# Side-chain substitutions in a minibinder against a DUF2249 protein

Target, a DUF2249 domain-containing protein from Pseudomonadota (possibly one domain of it): MLVETTLDARDMAPPEPFDKATAILRQLQSGQYLRMLHRRVPYPLFEFCRAMSLAYTVQEGATAACEIIIYFPADEQALRQRGVL

Starting minibinder, 69 residues: MTHAQEIKANYDEFKDLVDKIMTSGKEKKYKRKLKAKVKEVFPELDDNDLEDMASFILTIMVSNYPLQN

Predicted starting complex, target first:
């Protein structure tokens, strides 16, 4: 079973999106993933993901917003089967 | 060079600033110096990424998370 946590960071000023996302990711366990909404691509967050051995993908929304999925590599196939990836 | 490689190449300077942020009683002063050092090492970062990168460096060095290439 895959469990989503959602973080809407679109109205946050830096570094709040980073700080809130990393607080969630530090508690993340296999079978859980983060969906983050952001107004820009948050490149330093990806450095943190690499340090934590977390995978990520960026999906563009219909407007200028982006959606970022951060997950454990072991969950990738299950997430693709559910259409999350 | 990757961001992780650049941070490793400047590790002692970043660690010194982070330690001063945590221990000196002059947090605002040393956070400003940390951001200045980040801009020096990563001149391509815009202001938003600069703030996030400074927070990243603070986080990994306070928590001793590993840097990966």
């Amino acid at each position: 079973m895959l469990v989503e946590t959602t973080l809407d960071a679109r109205d946050m000023a830096p570094p709040e999106p980073f700080d809130k996302a990393t607080a969630i990711l530090r508690q993340l366990q296999s079978g859980q993933y983060l969906r983050m909404l952001h107004r820009r691509v948050p490149y330093p967050l990806f450095e943190f993901c690499r340090a934590m051995s977390l995978a990520y993908t960026v999906q563009e929304g219909a407007t200028a917003a982006c959606e970022i999925i951060i997950y454990f590599p072991a969950d990738e196939q299950a997430l693709r089967q559910r259409g999350v990836l | 060079m990757t961001h992780a490689q650049e941070i490793k190449a400047n590790y002692d300077e970043f660690k010194d600033l982070v330690d001063k942020i945590m221990t000196s009683g002059k947090e605002k002063k040393y956070k400003r110096k940390l951001k200045a050092k980040v801009k020096e090492v990563f001149p391509e970062l815009d202001d938003n990424d600069l703030e996030d990168m400074a927070s990243f460096i603070l986080t990994i060095m306070v928590s001793n998370y590993p840097l990966q290439n």

The site on the target combined the loop residues P14, P15 and R40 with the helical residues F18, D19, T22, R26, Y43, P44, E47, F48, R50, A51 and M52. Its prolines, phenylalanines and methionine offered nonpolar surface, interspersed with charged groups capable of hydrogen bonds and salt bridges.

Nothing was measured experimentally: all structures and outcomes were computational predictions. Each candidate was made from, and compared with, the best design up to that point, called the reference. Substitutions always refer to the binder. The first reference was the starting design, which could not be placed on the target with confidence.

## 1. D49S and E51F

The candidate carrying D49S and E51F, both in binder helix 3, came out behind the reference in the prediction. Two carboxylates gave way to a small hydroxyl side chain and an aromatic ring. Neither design had a reliable pose, so contacts could not explain the difference.

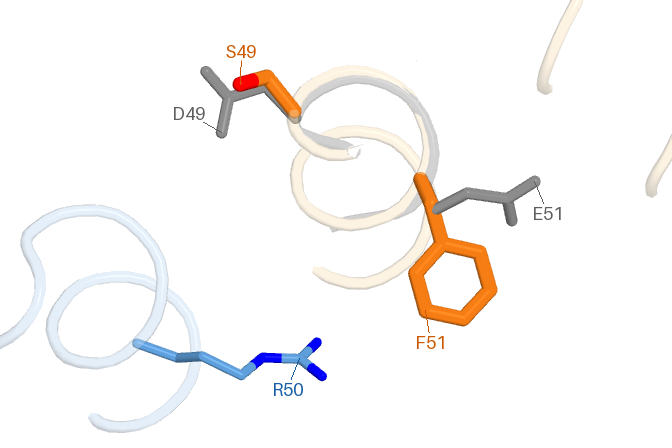
E51F and D49S near target R50, with the old binder laid onto the new pose; in the close-ups, old side chains are gray, new ones orange and target residues blue. In every panel, a dashed line is a polar contact in that particular model; the text counts only contacts that most of the models share.

## 2. D52L and S55R

Pairing D52L with S55R also put the candidate behind. The substitutions made helix 3 bulkier and more positive, removing an acid and adding a long basic side chain. The binding mode remained uncertain, and the starting design was kept.

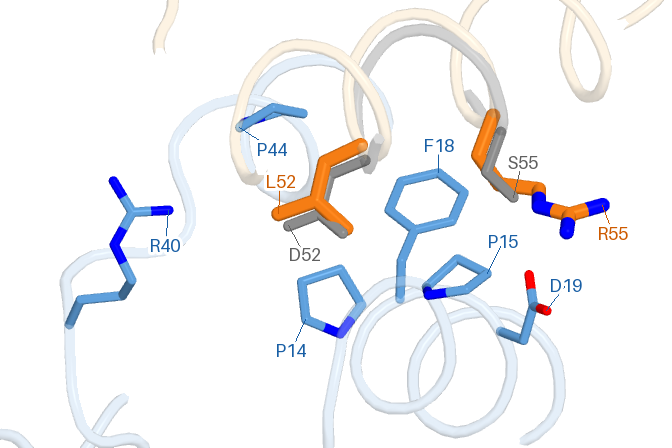
D52L and S55R with target P14, P15, F18, D19, R40 and P44.

## 3. F56K and Q68L

The prediction placed F56K with Q68L behind the reference. An aromatic residue in helix 3 became a flexible cation, while a polar residue in the C-terminal loop became hydrophobic. Without a dependable complex, neither change could be tied to the interface.

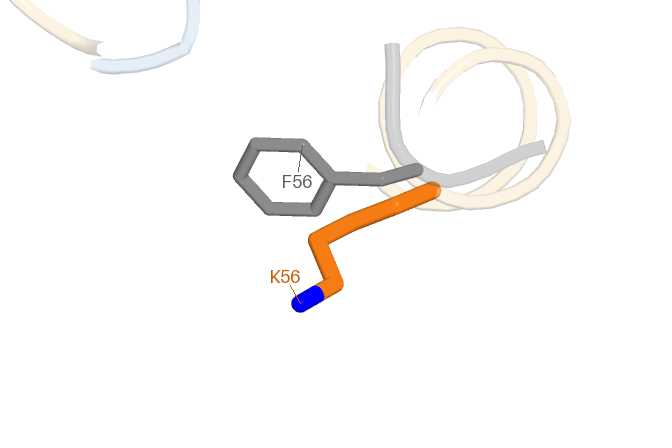
F56K, with the old binder laid onto the new pose and no target residue close enough to draw.

## 4. A4L

A4L, a single substitution in helix 1, came out behind. Leucine needs more room than alanine, but the binder's placement was unresolved both before and after, leaving the cause unknown.

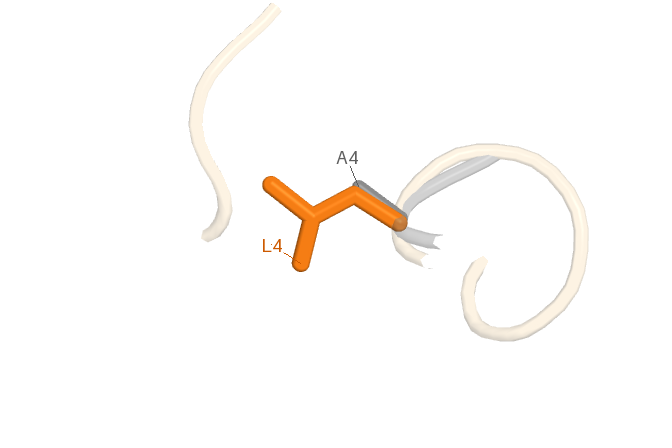
A4L, with the old binder superposed on the new pose and no target residue within drawing distance.

## 5. Y65I

With Y65I, the candidate fell behind the starting design. This loop position lost its aromatic ring and hydroxyl in exchange for a branched aliphatic side chain. The model again offered no trustworthy contacts to interpret.

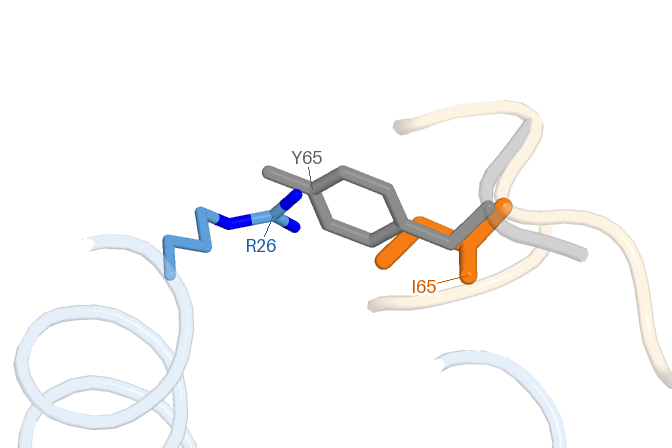
Y65I near target R26, with the old binder laid onto the new pose.

## 6. S55V and P66W

S55V and P66W together finished behind in the prediction. Both added hydrophobic bulk, one in helix 3 and the other in the loop after it, where the backbone constraint of proline was also removed. The extra nonpolar surface did not yield a well-defined pose, and the starting design remained the reference.

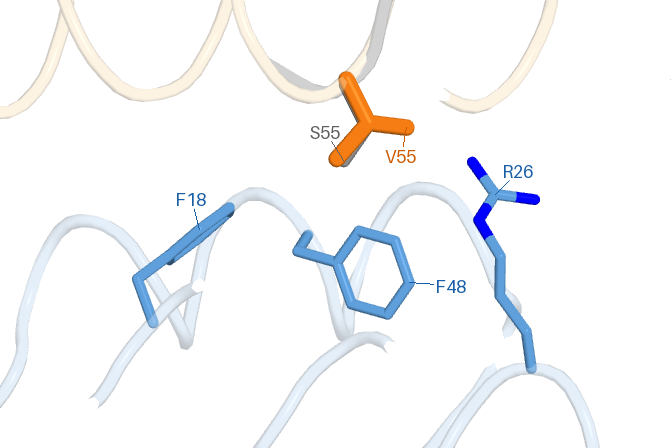
S55V with target F18, R26 and F48, the old binder superposed on the new pose.

## 7. H3V and S63N

The candidate combining H3V and S63N came out far ahead in the prediction. Where the starting design had lacked a reliable pose, specific contacts could now be assigned. Binder V3, in helix 1, rested against target E47, and binder N63, in helix 3, formed a hydrogen bond with target R26.

Valine can lie along the methylene groups of a glutamate, and asparagine reaches farther than serine, with a carbonyl oxygen suited to accepting a hydrogen bond from arginine. Either contact may have helped settle the binder, but their contributions were not separated. Both substitutions were carried forward in the new reference.

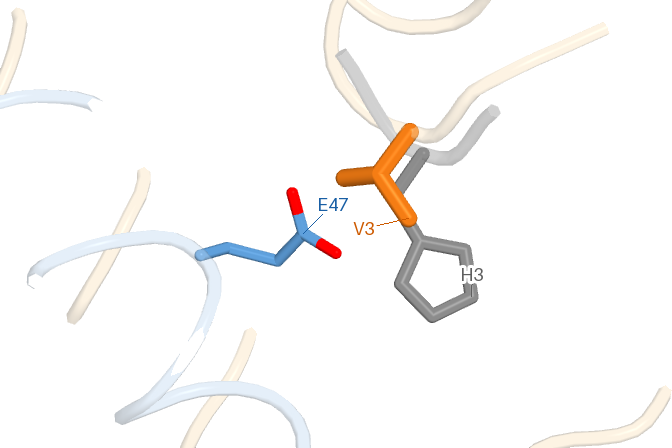
H3V beside target E47.

## 8. S55M

S55M alone left the candidate far behind the new reference. Binder S55, in helix 3, had lain against target F18 and hydrogen-bonded to target D19. Methionine touched target P15, F18 and D19 but made no such bond, and binder E51 lost its contact with target P15.

Reaching more target residues was therefore not enough. The likely interpretation was that a small hydroxyl suited the space beside the aspartate, whereas a long nonpolar chain deprived the carboxylate of a partner and disturbed nearby packing.

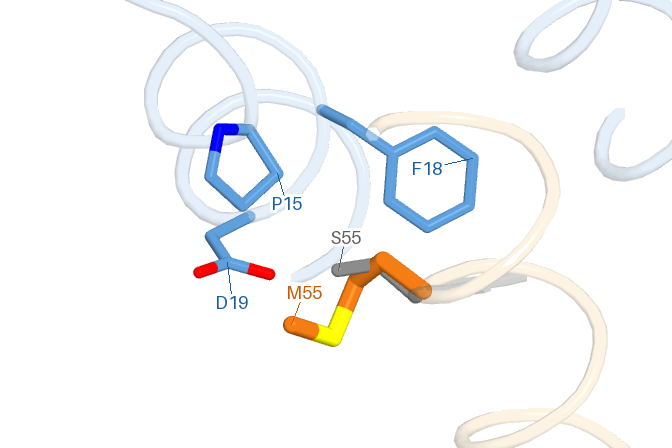
S55M with target P15, F18 and D19.

## 9. V3A and F56Y

V3A with F56Y came out far behind, and the pose became uncertain. In the reference, binder V3 contacted target E47, while binder F56, in helix 3, sat among target F18, E47 and F48. Alanine may have been too short to maintain the first contact, or the tyrosine hydroxyl may have fitted poorly near the two target rings. The paired change could not distinguish these possibilities.

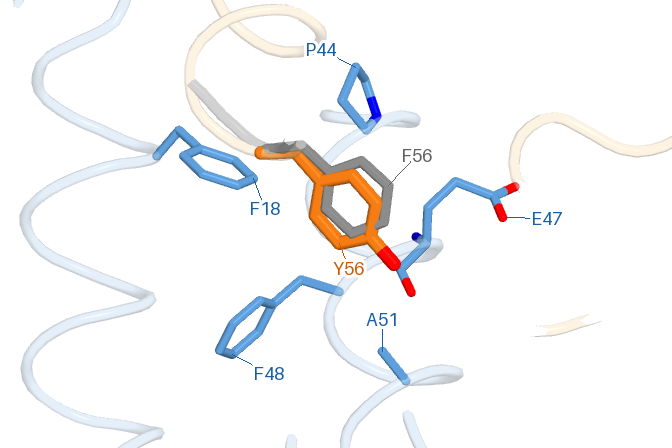
F56Y with target F18, P44, E47, F48 and A51, the candidate laid onto the reference pose.

## 10. S55W and N63E

The prediction put S55W with N63E far behind, with no reliable placement of the binder. Both original residues had made hydrogen bonds, binder S55 to target D19 and binder N63 to target R26. Glutamate could in principle pair with arginine, but any such benefit was not evident here. Given the result for S55M, the bulky tryptophan was a plausible cause, although N63E may also have contributed.

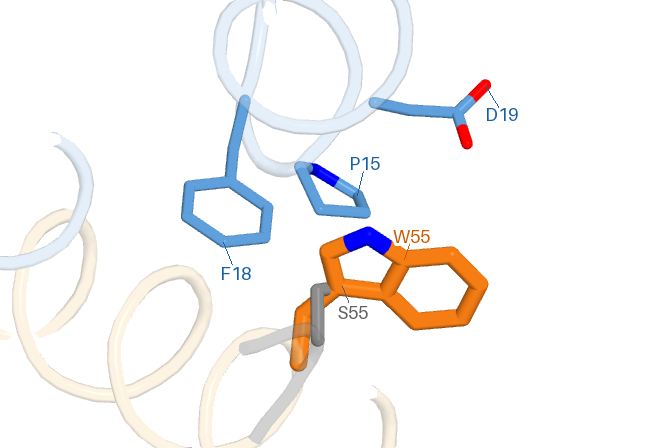
S55W with target P15, F18 and D19.

## 11. E51A and S55L

A candidate with E51A and S55L, both in helix 3, came out behind. Alanine at binder position 51 still touched target P14 and P15, as glutamate had. Binder L55 met target P15, F18 and D19 but, like methionine, lacked the serine's hydrogen bond to D19.

Farther along the interface, binder N63 and Y65 both lost their hydrogen bonds to target R26. The loss of these polar contacts may have outweighed the added nonpolar packing.

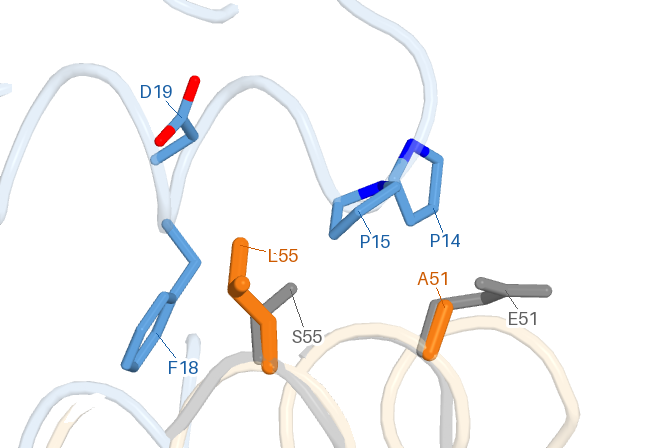
S55L and E51A with target P14, P15, F18 and D19.

## 12. D49E and M53A

D49E and M53A moved the candidate far behind in the prediction, and the complex was no longer modelled with confidence. In helix 3 of the reference, binder D49 formed a salt bridge with target R40, and both D49 and M53 lay against target P44. Glutamate preserved the charge but extended its reach, while alanine removed most of a hydrophobic side chain. Altered salt-bridge geometry, reduced cover for the proline, or both could have been responsible.

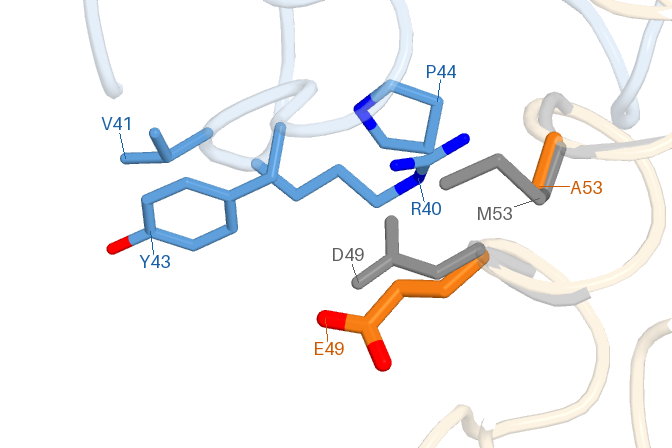
D49E and M53A with target R40, V41, Y43 and P44, the candidate laid onto the reference pose.

## 13. F56I and Q68M

Combining F56I with Q68M gave a candidate that fell far behind and had no dependable pose. Binder Q68 had only grazed target R50, A51 and S53, whereas binder F56 had been seated against target F18, E47 and F48. This made F56I the more likely cause, though it was not tested alone. Isoleucine is hydrophobic, but its shorter, branched shape cannot reproduce the flat face of a phenyl ring.

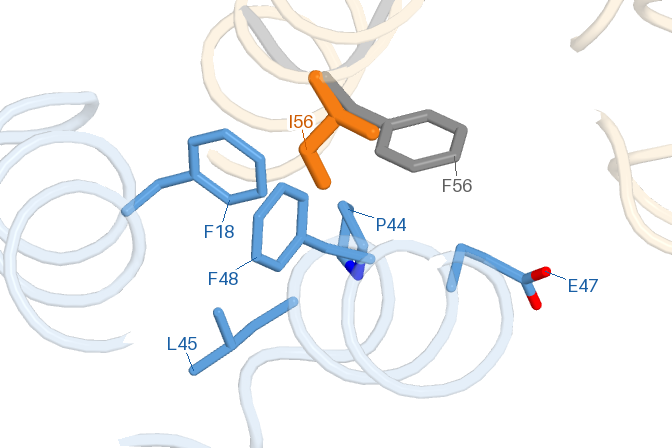
F56I with target F18, P44, L45, E47 and F48, the candidate superposed on the reference pose.

## 14. D52V and P66N

D52V with P66N came out far behind, again without a well-defined complex. Binder D52 had served two purposes, forming a salt bridge with target R40 while contacting target F18 and P44. Valine could supply nonpolar surface but no charge. Because binder P66 had made only marginal contact with target A51, loss of the salt bridge was the simpler explanation, although a change in loop flexibility could not be excluded.

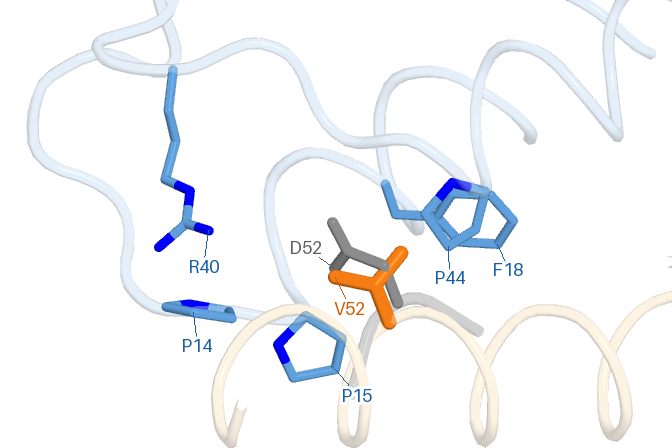
D52V with target P14, P15, F18, R40 and P44.

## 15. N48D

The single substitution N48D, in helix 3, came out ahead in the prediction. Binder N48 had contacted target P14 and R40. Aspartate kept both contacts and added a salt bridge to R40, joining binder D49 and D52 around that arginine.

Asparagine and aspartate are almost the same size and shape, so the gain probably came from adding a complementary charge without disturbing the fit. N48D was retained alongside H3V and S63N, and this candidate became the reference.

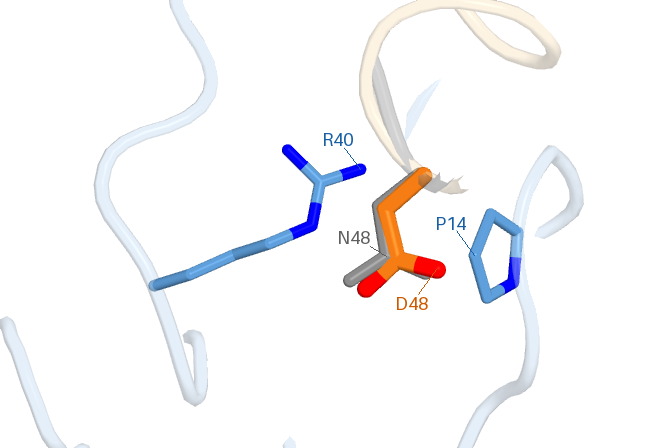
N48D with target P14 and R40.

## 16. E51W and Y65I

E51W together with Y65I finished ahead of the updated reference. Binder W51 lay against target P14 and P15, as glutamate had, but offered a broad aromatic face of the kind that often stacks well on proline rings. Binder I65 kept the tyrosine's contacts with target F48 and M52 while giving up its packing and hydrogen bond with target R26. Binder S55 also gained a contact with target P15.

Neither substitution could be credited alone. Y65I in candidate 5, and the aromatic E51F as part of candidate 1, had come out behind, but in a background with no reliable pose. Both E51W and Y65I were carried forward.

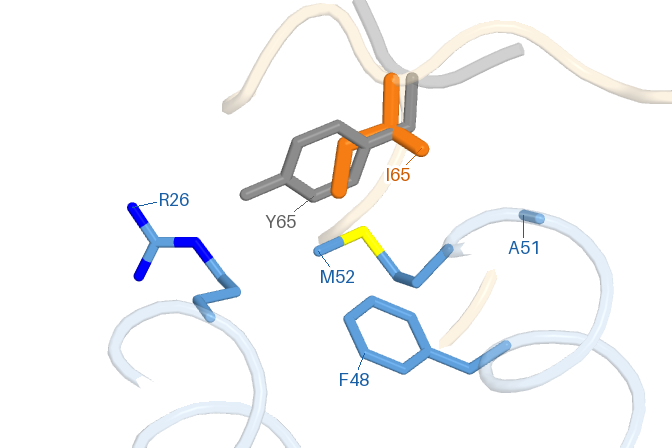
Y65I with target R26, F48, A51 and M52.

## 17. D49M and D52Y

With D49M and D52Y, the candidate came out behind the reference. Both binder aspartates had formed salt bridges with target R40. Binder M49 instead made packing contacts with target R40 and P42, while binder Y52 spread across target P14, P15, P17, F18, H38, P42 and P44 and hydrogen-bonded to H38. Elsewhere, packing was lost between binder D48 and target R40, and between binder S55 and target P15. The tyrosine's wider footprint apparently did not compensate for the lost charge pairing and packing, and the substitutions were not kept.

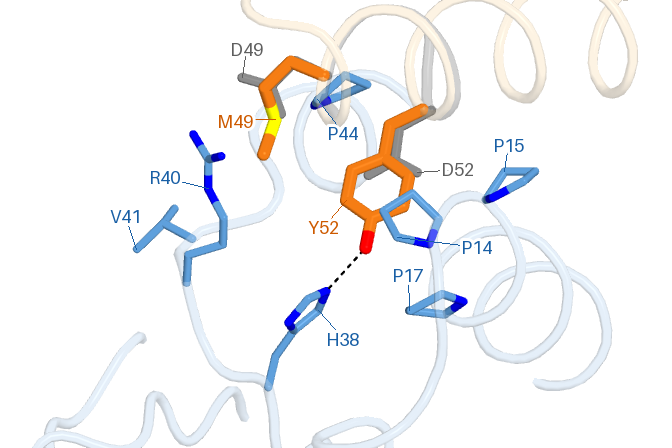
D52Y and D49M with target P14, P15, P17, H38, R40, V41 and P44.

## The resulting design and the target's preferences

Candidate 16 was the best design overall. It carried H3V, N48D, E51W, S63N and Y65I, came out far ahead of the starting design in the prediction, and had a confidently modelled interface.

Final sequence: MTVAQEIKANYDEFKDLVDKIMTSGKEKKYKRKLKAKVKEVFPELDDDDLWDMASFILTIMVNNIPLQN

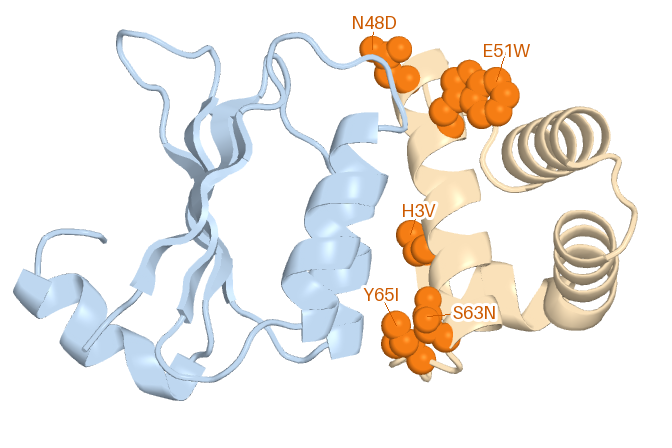
The whole final complex, with the target in pale blue, the binder in pale orange and the side chains that differ from the start as orange spheres.

The predictions favored an interface carried mainly by binder helix 3. Toward one end, aspartates at binder positions 48, 49 and 52 paired with target R40, and binder W51 covered target P14 and P15. In the middle, a small hydroxyl side chain, binder S55, bonded to target D19, while binder M53, F56 and T59 together covered the nonpolar surface of target F18, P44 and F48. At the other end, the amide of binder N63 bonded to target R26. Branched hydrophobic residues supported the helix, with binder V3 against target E47 and binder I65 against target F48 and M52.

The predictions disfavored larger side chains at binder position 55, replacement of the aspartates at 49 and 52, and even conservative departures from phenylalanine at 56. Candidates that shortened binder V3 or M53, or replaced N63, also fell behind. Most of this evidence came from paired substitutions, so the clearest individual preferences were aspartate over asparagine at 48 and serine over methionine at 55. Overall, the predictions favored nonpolar side chains over the target's prolines and phenylalanines, provided they did not displace the short polar partners of target R40 and D19.